# Reading the binding surface of a ribonuclease P protein

A tyrosine on a β-strand stood out on this surface of the ribonuclease P protein component from Portibacter, offering a binder both a ring to lean against and a hydroxyl for hydrogen bonding. Hydrophobic side chains lay nearby, with lysines and arginines flanking them. The starting design was a helical minibinder of 75 residues.

Target sequence: MANFSFPKSVRLTNKKKFELLFEESQIVKAFPLKIMFRLKEDTLNEPESPKFQFAFTVPKRSFKKAVDRNYLKRRMKEAFRLNKQLLEETLPPFYGIIIYTNREKQDFHAIEKAMIKALTKLNAHLSDI

Starting binder sequence: GEEEERQLAEVEDIADNLRAVGRVFFSMGKEDGKTDEQTAGDVIAFMAKENEVEYTDLQKARMEEILLELFSELQ

Structure prediction before any mutation:
Amino acid sequence: MANFSFPKSVRLTNKKKFELLFEESQIVKAFPLKIMFRLKEDTLNEPESPKFQFAFTVPKRSFKKAVDRNYLKRRMKEAFRLNKQLLEETLPPFYGIIIYTNREKQDFHAIEKAMIKALTKLNAHLSDI
Amino acid sequence: GEEEERQLAEVEDIADNLRAVGRVFFSMGKEDGKTDEQTAGDVIAFMAKENEVEYTDLQKARMEEILLELFSELQ
Repeated sequence: MANFSFPKSVRLTNKKKFELLFEESQIVKAFPLKIMFRLKEDTLNEPESPKFQFAFTVPKRSFKKAVDRNYLKRRMKEAFRLNKQLLEETLPPFYGIIIYTNREKQDFHAIEKAMIKALTKLNAHLSDI
Repeated sequence: GEEEERQLAEVEDIADNLRAVGRVFFSMGKEDGKTDEQTAGDVIAFMAKENEVEYTDLQKARMEEILLELFSELQ
């Protein structure tokens, strides 16, 4: 097909290109967590790639010390491990980034409650596609 | 100098987060037909936004080096 949109799309900056990727994705929020997610394309049924691919982050703007960020990441990962079954196996494949959004440490109980809520919302969003 | 060392130390301090995000972006970048350098740029832009920081050229170069090494391992 002919390329009708010509020079503008070629000149996207890294920042603008990133915004397009994650502005086309959905966000679910459950304090103190948010999950940014994007569907994988249908052509990527690769056996090496997990169906649901996640990263866990605690932004440095929220916790300056690495020990605090690692503490929270470990608890987020454990909460996810215990509750990942909330994501139904019939969901389409997707990428996700799970972000801690508070500037105070929450205990494991609070993090797990938030993870359950976030994963439930994520499952509902992806089931409606 | 001391300032350059401080700037690089800040990158090393976030290197685990950089790699974790990098693994996800590597898969997305391949899906989107991006070069490894383009994908590294996307990760750097994501980190800058989430950390509310404008990284210096020295820091961006170090971040790119870490990400390209990671991507080489993932190939």

All structures and effects on binding described here came from computational prediction, not from experiments at the bench.

The binder's first helix ran from the target's Lys60 and Arg69, across Ala55 and Ile97, to that tyrosine, Tyr95. Its second helix reached toward the target's Phe18 and Arg61. Each design carried one swap in the binder and was compared with the parent sequence, meaning the best design up to that point.

## 1. Asp16Leu

Asp16, in the binder's first helix, only grazed the target's Lys73. With leucine there, predicted binding was weaker, and the swap was dropped. Leucine made only glancing contact with the target's Asn70 and Lys73, so it probably gave up a favorable charge near the lysine without finding a hydrophobic partner.

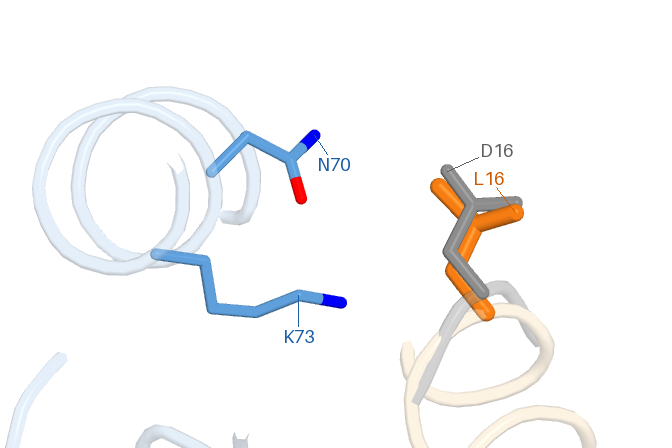
Asp16Leu beside the target's Asn70 and Lys73, with the old side chain in gray, the new one in orange and target residues in blue. Only one of the repeated predictions is pictured each time, with dashes for its possible hydrogen bonds; the text counts only contacts that most of the models share.

## 2. Ala45Leu

In the second helix, Ala45 rested against the target's Asn14. Replacing it with leucine left predicted binding about the same, and alanine stayed. The larger side chain found no lasting contact with the target, suggesting that this position contributed little.

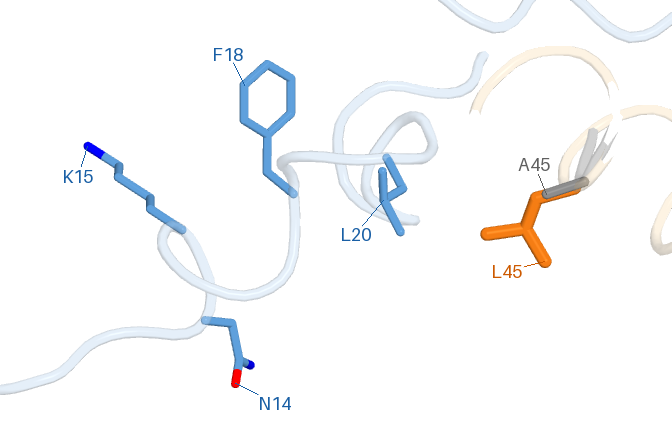
Ala45Leu with the target's Asn14, Lys15, Phe18 and Leu20.

## 3. Glu50Arg

The binder's Glu50 met the target's Arg61 through a salt bridge and a backbone hydrogen bond. Arginine in its place was predicted to impair binding severely and was rejected. The binder could no longer be placed on the target with confidence, so its new contacts were unknown. Repulsion between the introduced arginine and Arg61 was a plausible cause.

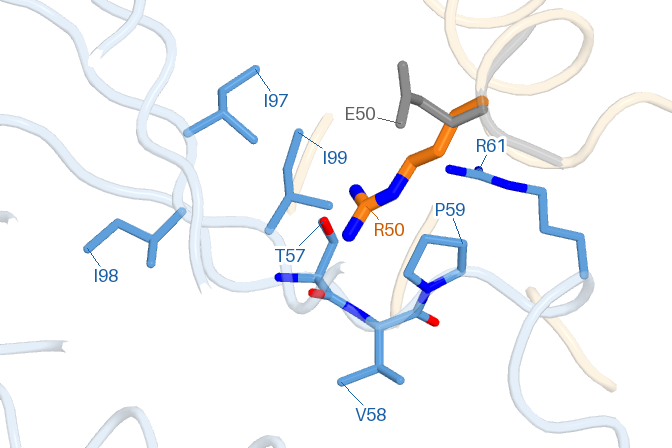
Glu50Arg, laid onto the earlier design's pose, near the target's Thr57, Pro59, Arg61 and Ile97.

## 4. Asn17His

Asn17, in the first helix, formed hydrogen bonds with the target's Lys73 and the backbone of its Val58. The histidine design was expected to be a weaker binder and was set aside. The ring lay against the target's Thr57 and Lys73 but kept none of those bonds, probably because its size and shape did not suit the closely spaced polar groups.

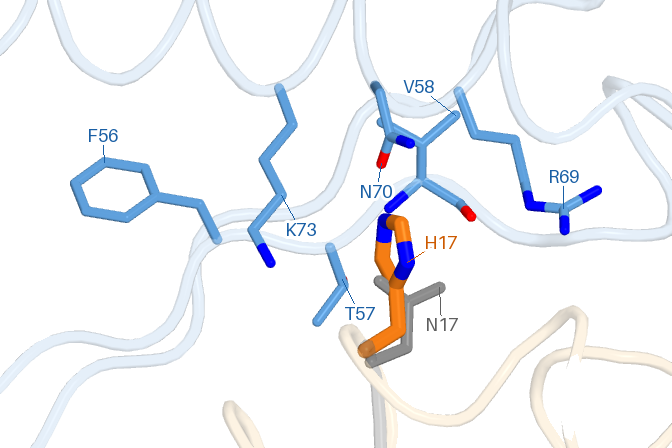
Asn17His among the target's Thr57, Val58, Arg69 and Lys73.

## 5. Glu52Gln

Glu52, in the loop after the binder's second helix, lay against the target's Arg61 and formed a salt bridge with it. The predicted effect of glutamine was neutral, so the parent sequence stood. Glutamine still touched Arg61, and the binder's Ala45 gained contact with the target's Phe18. The lost salt bridge had apparently been worth little.

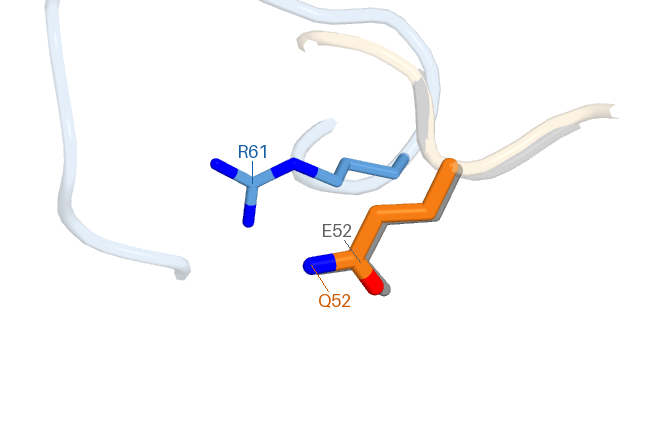
Glu52Gln next to the target's Arg61.

## 6. Asp42Ser

From the second helix, Asp42 brushed the target's Asn14 and Leu21. Serine made no appreciable difference to predicted binding and was not retained. Both it and the binder's Lys34 settled against the target's Leu21, but these contacts seemed too peripheral to matter.

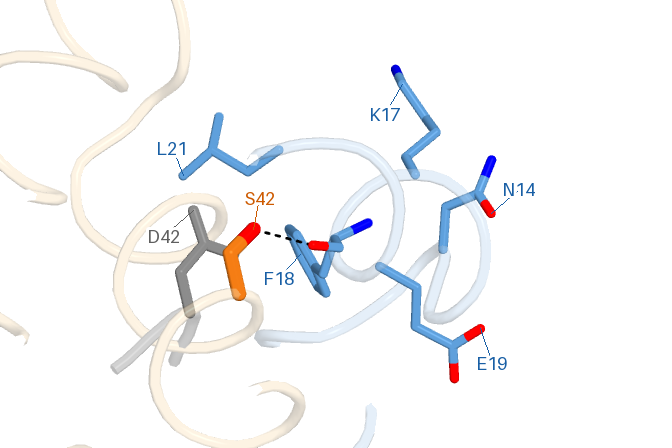
Asp42Ser near the target's Asn14, Phe18 and Leu21.

## 7. Asn17Asp

This swap put aspartate in place of the binder's asparagine that hydrogen-bonded to the target's Lys73 and Val58 backbone. Predicted binding was stronger, and the design became the parent sequence. Aspartate kept the bond to Val58, sat against the target's Thr57 and Lys73, and formed a salt bridge with that lysine. Unlike histidine, it preserved asparagine's shape, which likely let it add a complementary charge without disturbing the fit.

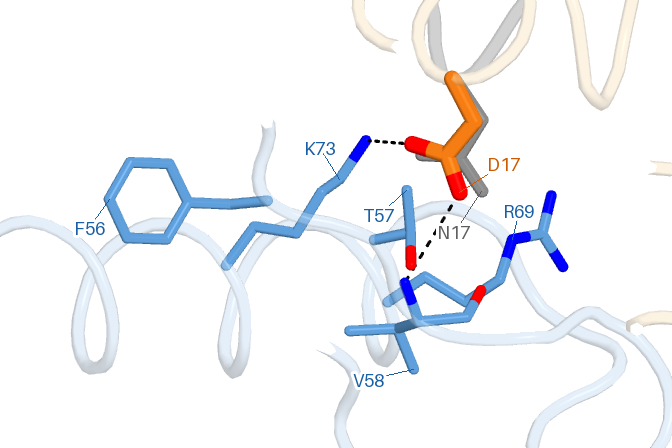
Asn17Asp with the target's Thr57, Val58, Arg69 and Lys73.

## 8. Asp13Glu

One helical turn away, the binder's Asp13 formed salt bridges with the target's Lys60 and Arg69, along with a backbone hydrogen bond to Arg69. Lengthening it to glutamate had a negative predicted effect, and aspartate remained. The Lys60 bridge and the hydrogen bond survived, but the Arg69 bridge did not. The extra methylene probably carried the carboxylate beyond the spot where it could serve both partners.

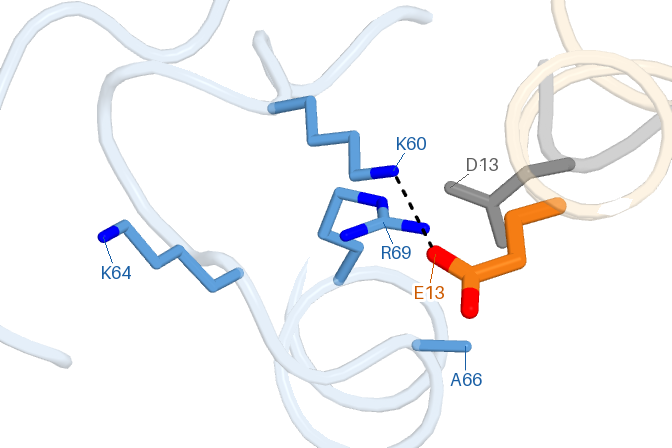
Asp13Glu with the target's Lys60, Lys64, Ala66 and Arg69.

## 9. Gly41Ala

Gly41, in the second helix, had no persistent contact with the target. With alanine, predicted binding was essentially unchanged, and the swap was not carried forward. Alanine also stayed clear of the target, and its greater preference for helices brought no evident benefit.

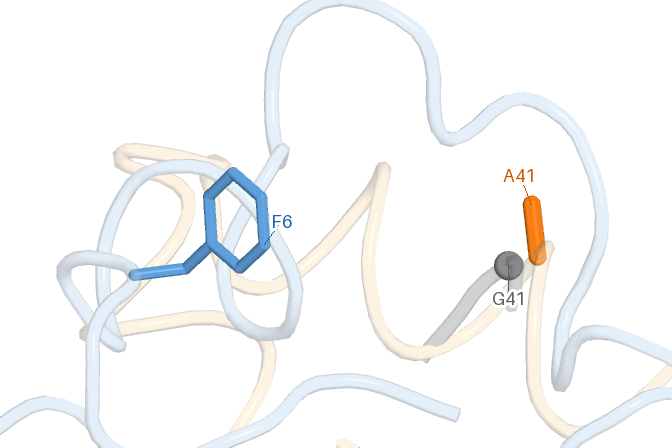
Gly41Ala and the target's Phe6.

## 10. Glu31Asp

Glu31, late in the first helix, formed a salt bridge with the target's Arg38 and hydrogen bonds with its Tyr95 and Glu41 backbone. It also pressed against the target's Lys40, Glu41 and Tyr95, close to the like charge of Glu41. The aspartate design was expected to bind about as well, leaving the parent sequence in place. The shorter side chain lost the salt bridge but kept the hydrogen bonds, while the binder's Ser27 gained a backbone hydrogen bond to Tyr95. The bridge therefore appeared dispensable.

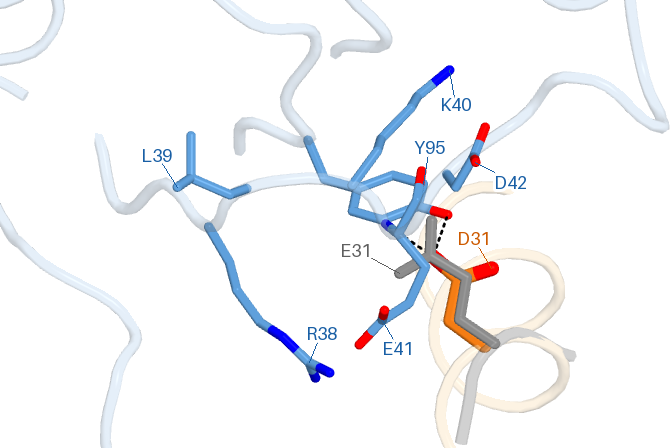
Glu31Asp among the target's Arg38, Lys40, Glu41 and Tyr95.

## 11. Val21Gly

Midway along the first helix, Val21 made only light contact with the target's Ala55, Thr57 and Ile97. Predicted binding was far weaker with glycine, which was discarded. Only a faint contact with Ala55 remained, and the binder's Asp17 lost its Val58 hydrogen bond and its close fit against Thr57 and Lys73. Valine may have acted as a spacer that seated the helix on the strands, or glycine may have loosened the helix itself.

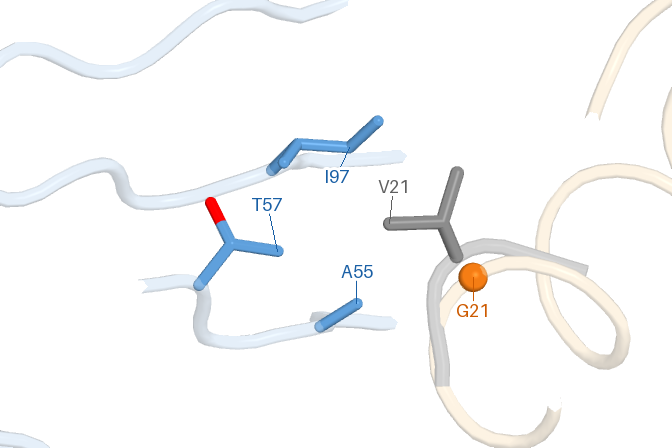
Val21Gly facing the target's Ala55, Thr57 and Ile97.

## 12. Glu52Ala

Here the loop glutamate that paired with the target's Arg61 was cut back to alanine. The predicted effect was negligible, and glutamate was kept. Alanine still touched Arg61 without a salt bridge. Together with the glutamine design, this suggested that the binder needed neither charge nor length at position 52.

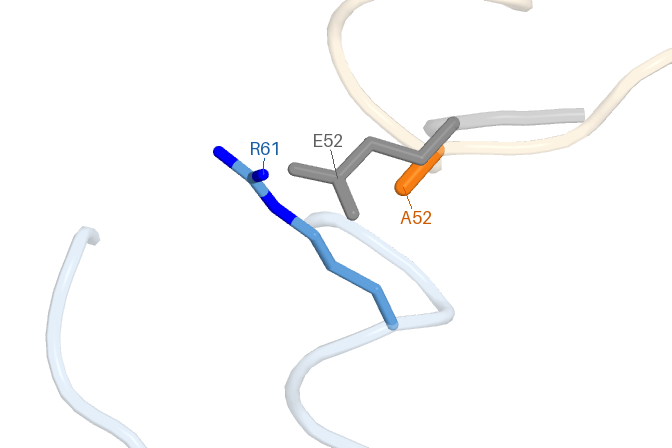
Glu52Ala beside the target's Arg61.

## 13. Val24Leu

The binder's Val24 sat against the target's Ala55 and Tyr95. Leucine was predicted neither to improve nor to impair binding, so valine stayed. The longer side chain also reached the target's Gln53 and Ile97, and the binder's Glu50 and Asn51 gained contacts with the target's Arg61 and Lys60, respectively. However, the binder's Asp17 lost its hold on Thr57 and Val58, and its Arg23 lost a backbone hydrogen bond to Gln53. Gains and losses may have cancelled.

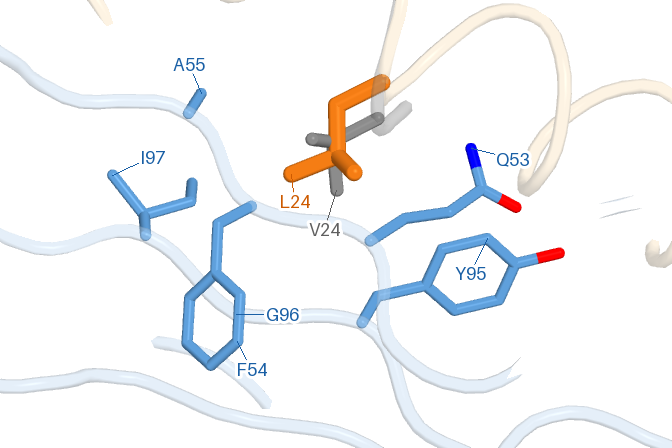
Val24Leu against the target's Gln53, Ala55, Tyr95 and Ile97.

## 14. Glu10Tyr

Glu10, early in the first helix, formed a salt bridge with the target's Lys60. Tyrosine was predicted to improve binding and joined Asp17 in the parent sequence. It lay against Lys60, and the binder's Phe25 regained contact with the target's Phe18. An aromatic ring can cover a lysine's hydrocarbon stem and attract its charge, which may have been worth more than an exposed salt bridge, especially with the binder's Asp13 already supplying one.

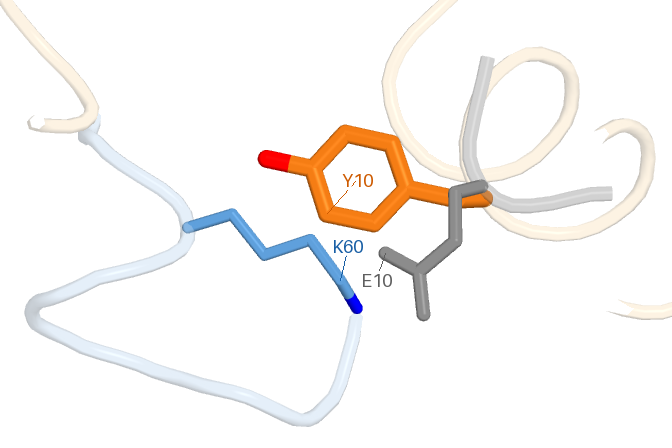
Glu10Tyr alongside the target's Lys60.

## 15. Ser27Ile

The binder's Ser27 hydrogen-bonded to the target's Gln53 and touched Tyr95. With isoleucine, the design was expected to be a weaker binder, and serine was retained. The Tyr95 contact persisted, but the hydrogen bond vanished, as did the backbone bond between the binder's Arg23 and Gln53 and the bridge from its Glu31 to the target's Arg38. A branched side chain lacking a hydroxyl probably crowded this polar spot.

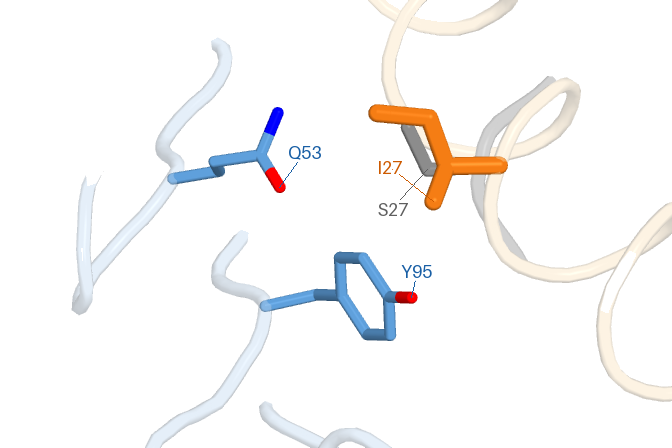
Ser27Ile with the target's Gln53 and Tyr95.

## 16. Tyr10Lys

The binder's Tyr10, resting on the target's Lys60, was exchanged for lysine. The predicted effect was strongly negative, and tyrosine kept its place. The new lysine scarcely reached Lys60. Glutamate had offered an opposite charge and tyrosine a broad surface, whereas lysine likely sacrificed the close contact and added repulsion.

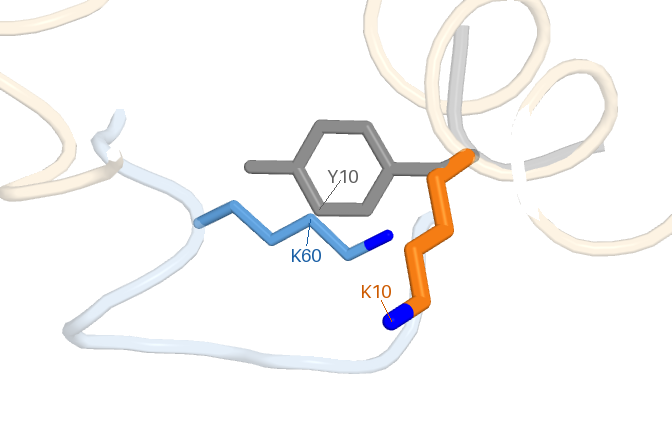
Tyr10Lys near the target's Lys60.

## 17. Glu31Gln

Glutamine replaced the binder's glutamate that linked the target's Arg38, Glu41 backbone and Tyr95. Predicted binding held level, and the parent sequence was unchanged. The salt bridge was lost, as was the contact of the binder's Phe25 with the target's Phe18. Yet glutamine hydrogen-bonded to the target's Tyr95 and the backbones of Leu39 and Glu41. As with aspartate, hydrogen bonding seemed to matter more than the bridge.

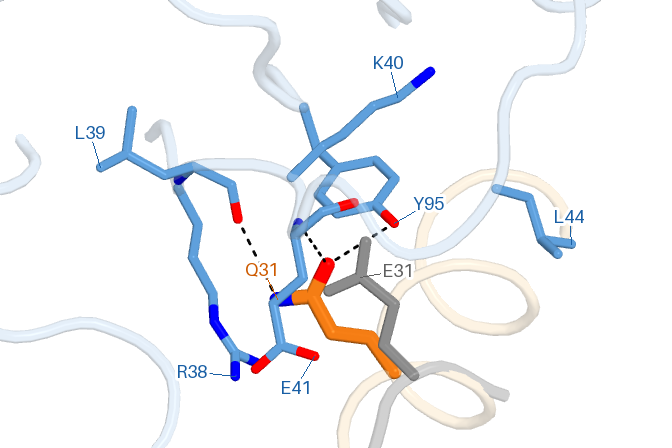
Glu31Gln among the target's Arg38, Leu39, Lys40, Glu41 and Tyr95.

## 18. Glu31Trp

The same glutamate, with its polar links to the target's Arg38, Glu41 and Tyr95, was changed to tryptophan. This swap was predicted to impair binding and was not adopted. The ring lay against the target's Glu41, Thr43 and Glu46, without the hydrogen bonds that glutamate, aspartate and glutamine had shared. Their loss was the likeliest cause. Contact between the binder's Phe25 and the target's Phe18 also lapsed, but that had been tolerated with glutamine.

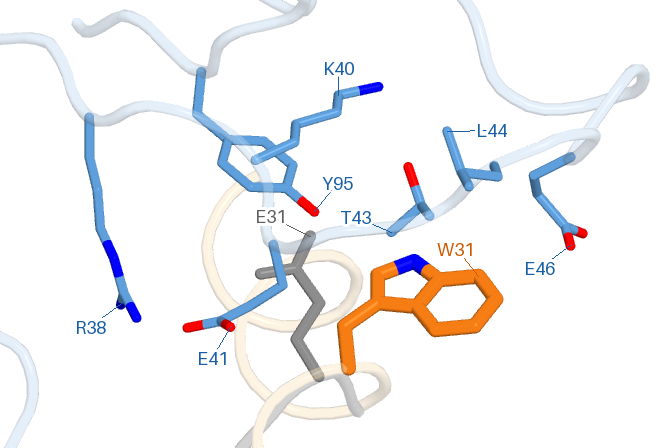
Glu31Trp near the target's Glu41, Thr43, Glu46 and Tyr95.

## 19. Asn51Asp

Asn51, at the end of the second helix, touched the target's Pro59 and hydrogen-bonded to its Lys60 backbone. Aspartate gave comparable predicted binding and was not kept. It preserved those interactions, leaned on Lys60 and added a hydrogen bond to the target's Arg61 backbone. The target's Phe18 gained contact with the binder's Lys34 but lost it with Phe25. The added charge formed no salt bridge, which may explain why it brought no advantage.

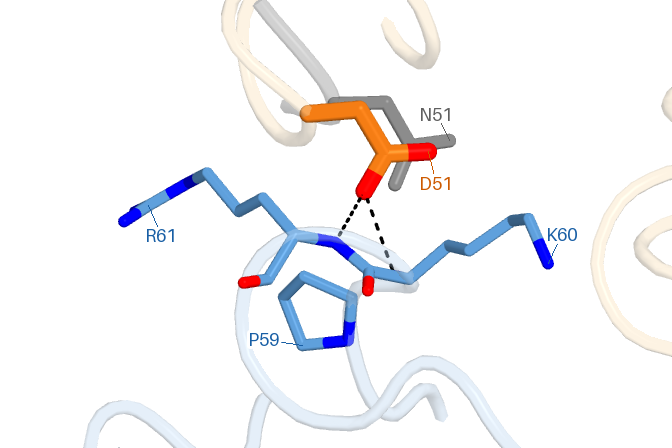
Asn51Asp with the target's Pro59, Lys60 and Arg61.

## What the target asked of a binder

The best design carried Glu10Tyr/Asn17Asp. It was expected to be a much stronger binder than the starting design, and its interface was modelled with confidence.

Final binder sequence: GEEEERQLAYVEDIADDLRAVGRVFFSMGKEDGKTDEQTAGDVIAFMAKENEVEYTDLQKARMEEILLELFSELQ

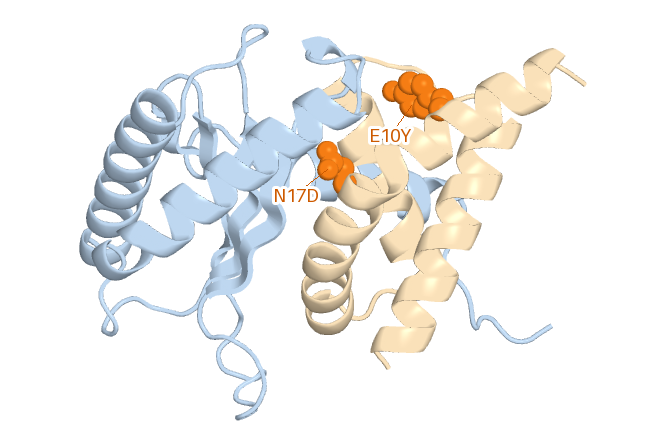
The final complex, with the target in pale blue, the binder in pale orange and the side chains that differed from the start as orange spheres.

Against the target's basic patch, the predictions favored an aromatic ring at binder position 10, covering Lys60, and short acids at 13 and 17. The first aspartate bridged Lys60 and Arg69, while the second joined Lys73 to Thr57 and the Val58 backbone. They also favored keeping the binder's Glu50, which in the final model bonded to the target's Arg61 and formed a salt bridge with the target's Lys34.

Over the strands, the predictions favored keeping valine at binder position 21 and accepted valine or leucine at 24. The binder's Phe25, Met28 and Phe46 covered a hydrophobic patch including the target's Phe18, Phe22, Met36 and Ile97, although no swap tested them. Around the target's Tyr95, the preference was for hydrogen bonding, from a small serine at binder position 27 and from glutamate, aspartate or glutamine at 31. Binder positions 41, 42, 45, 51 and 52 tolerated the swaps tried.

Above all, the predictions favored avoiding positive charge at binder positions 10 and 50 and glycine at 21. They also weighed against a longer acid at 13, leucine at 16, and bulky side chains that displaced hydrogen bonds at 17, 27 and 31.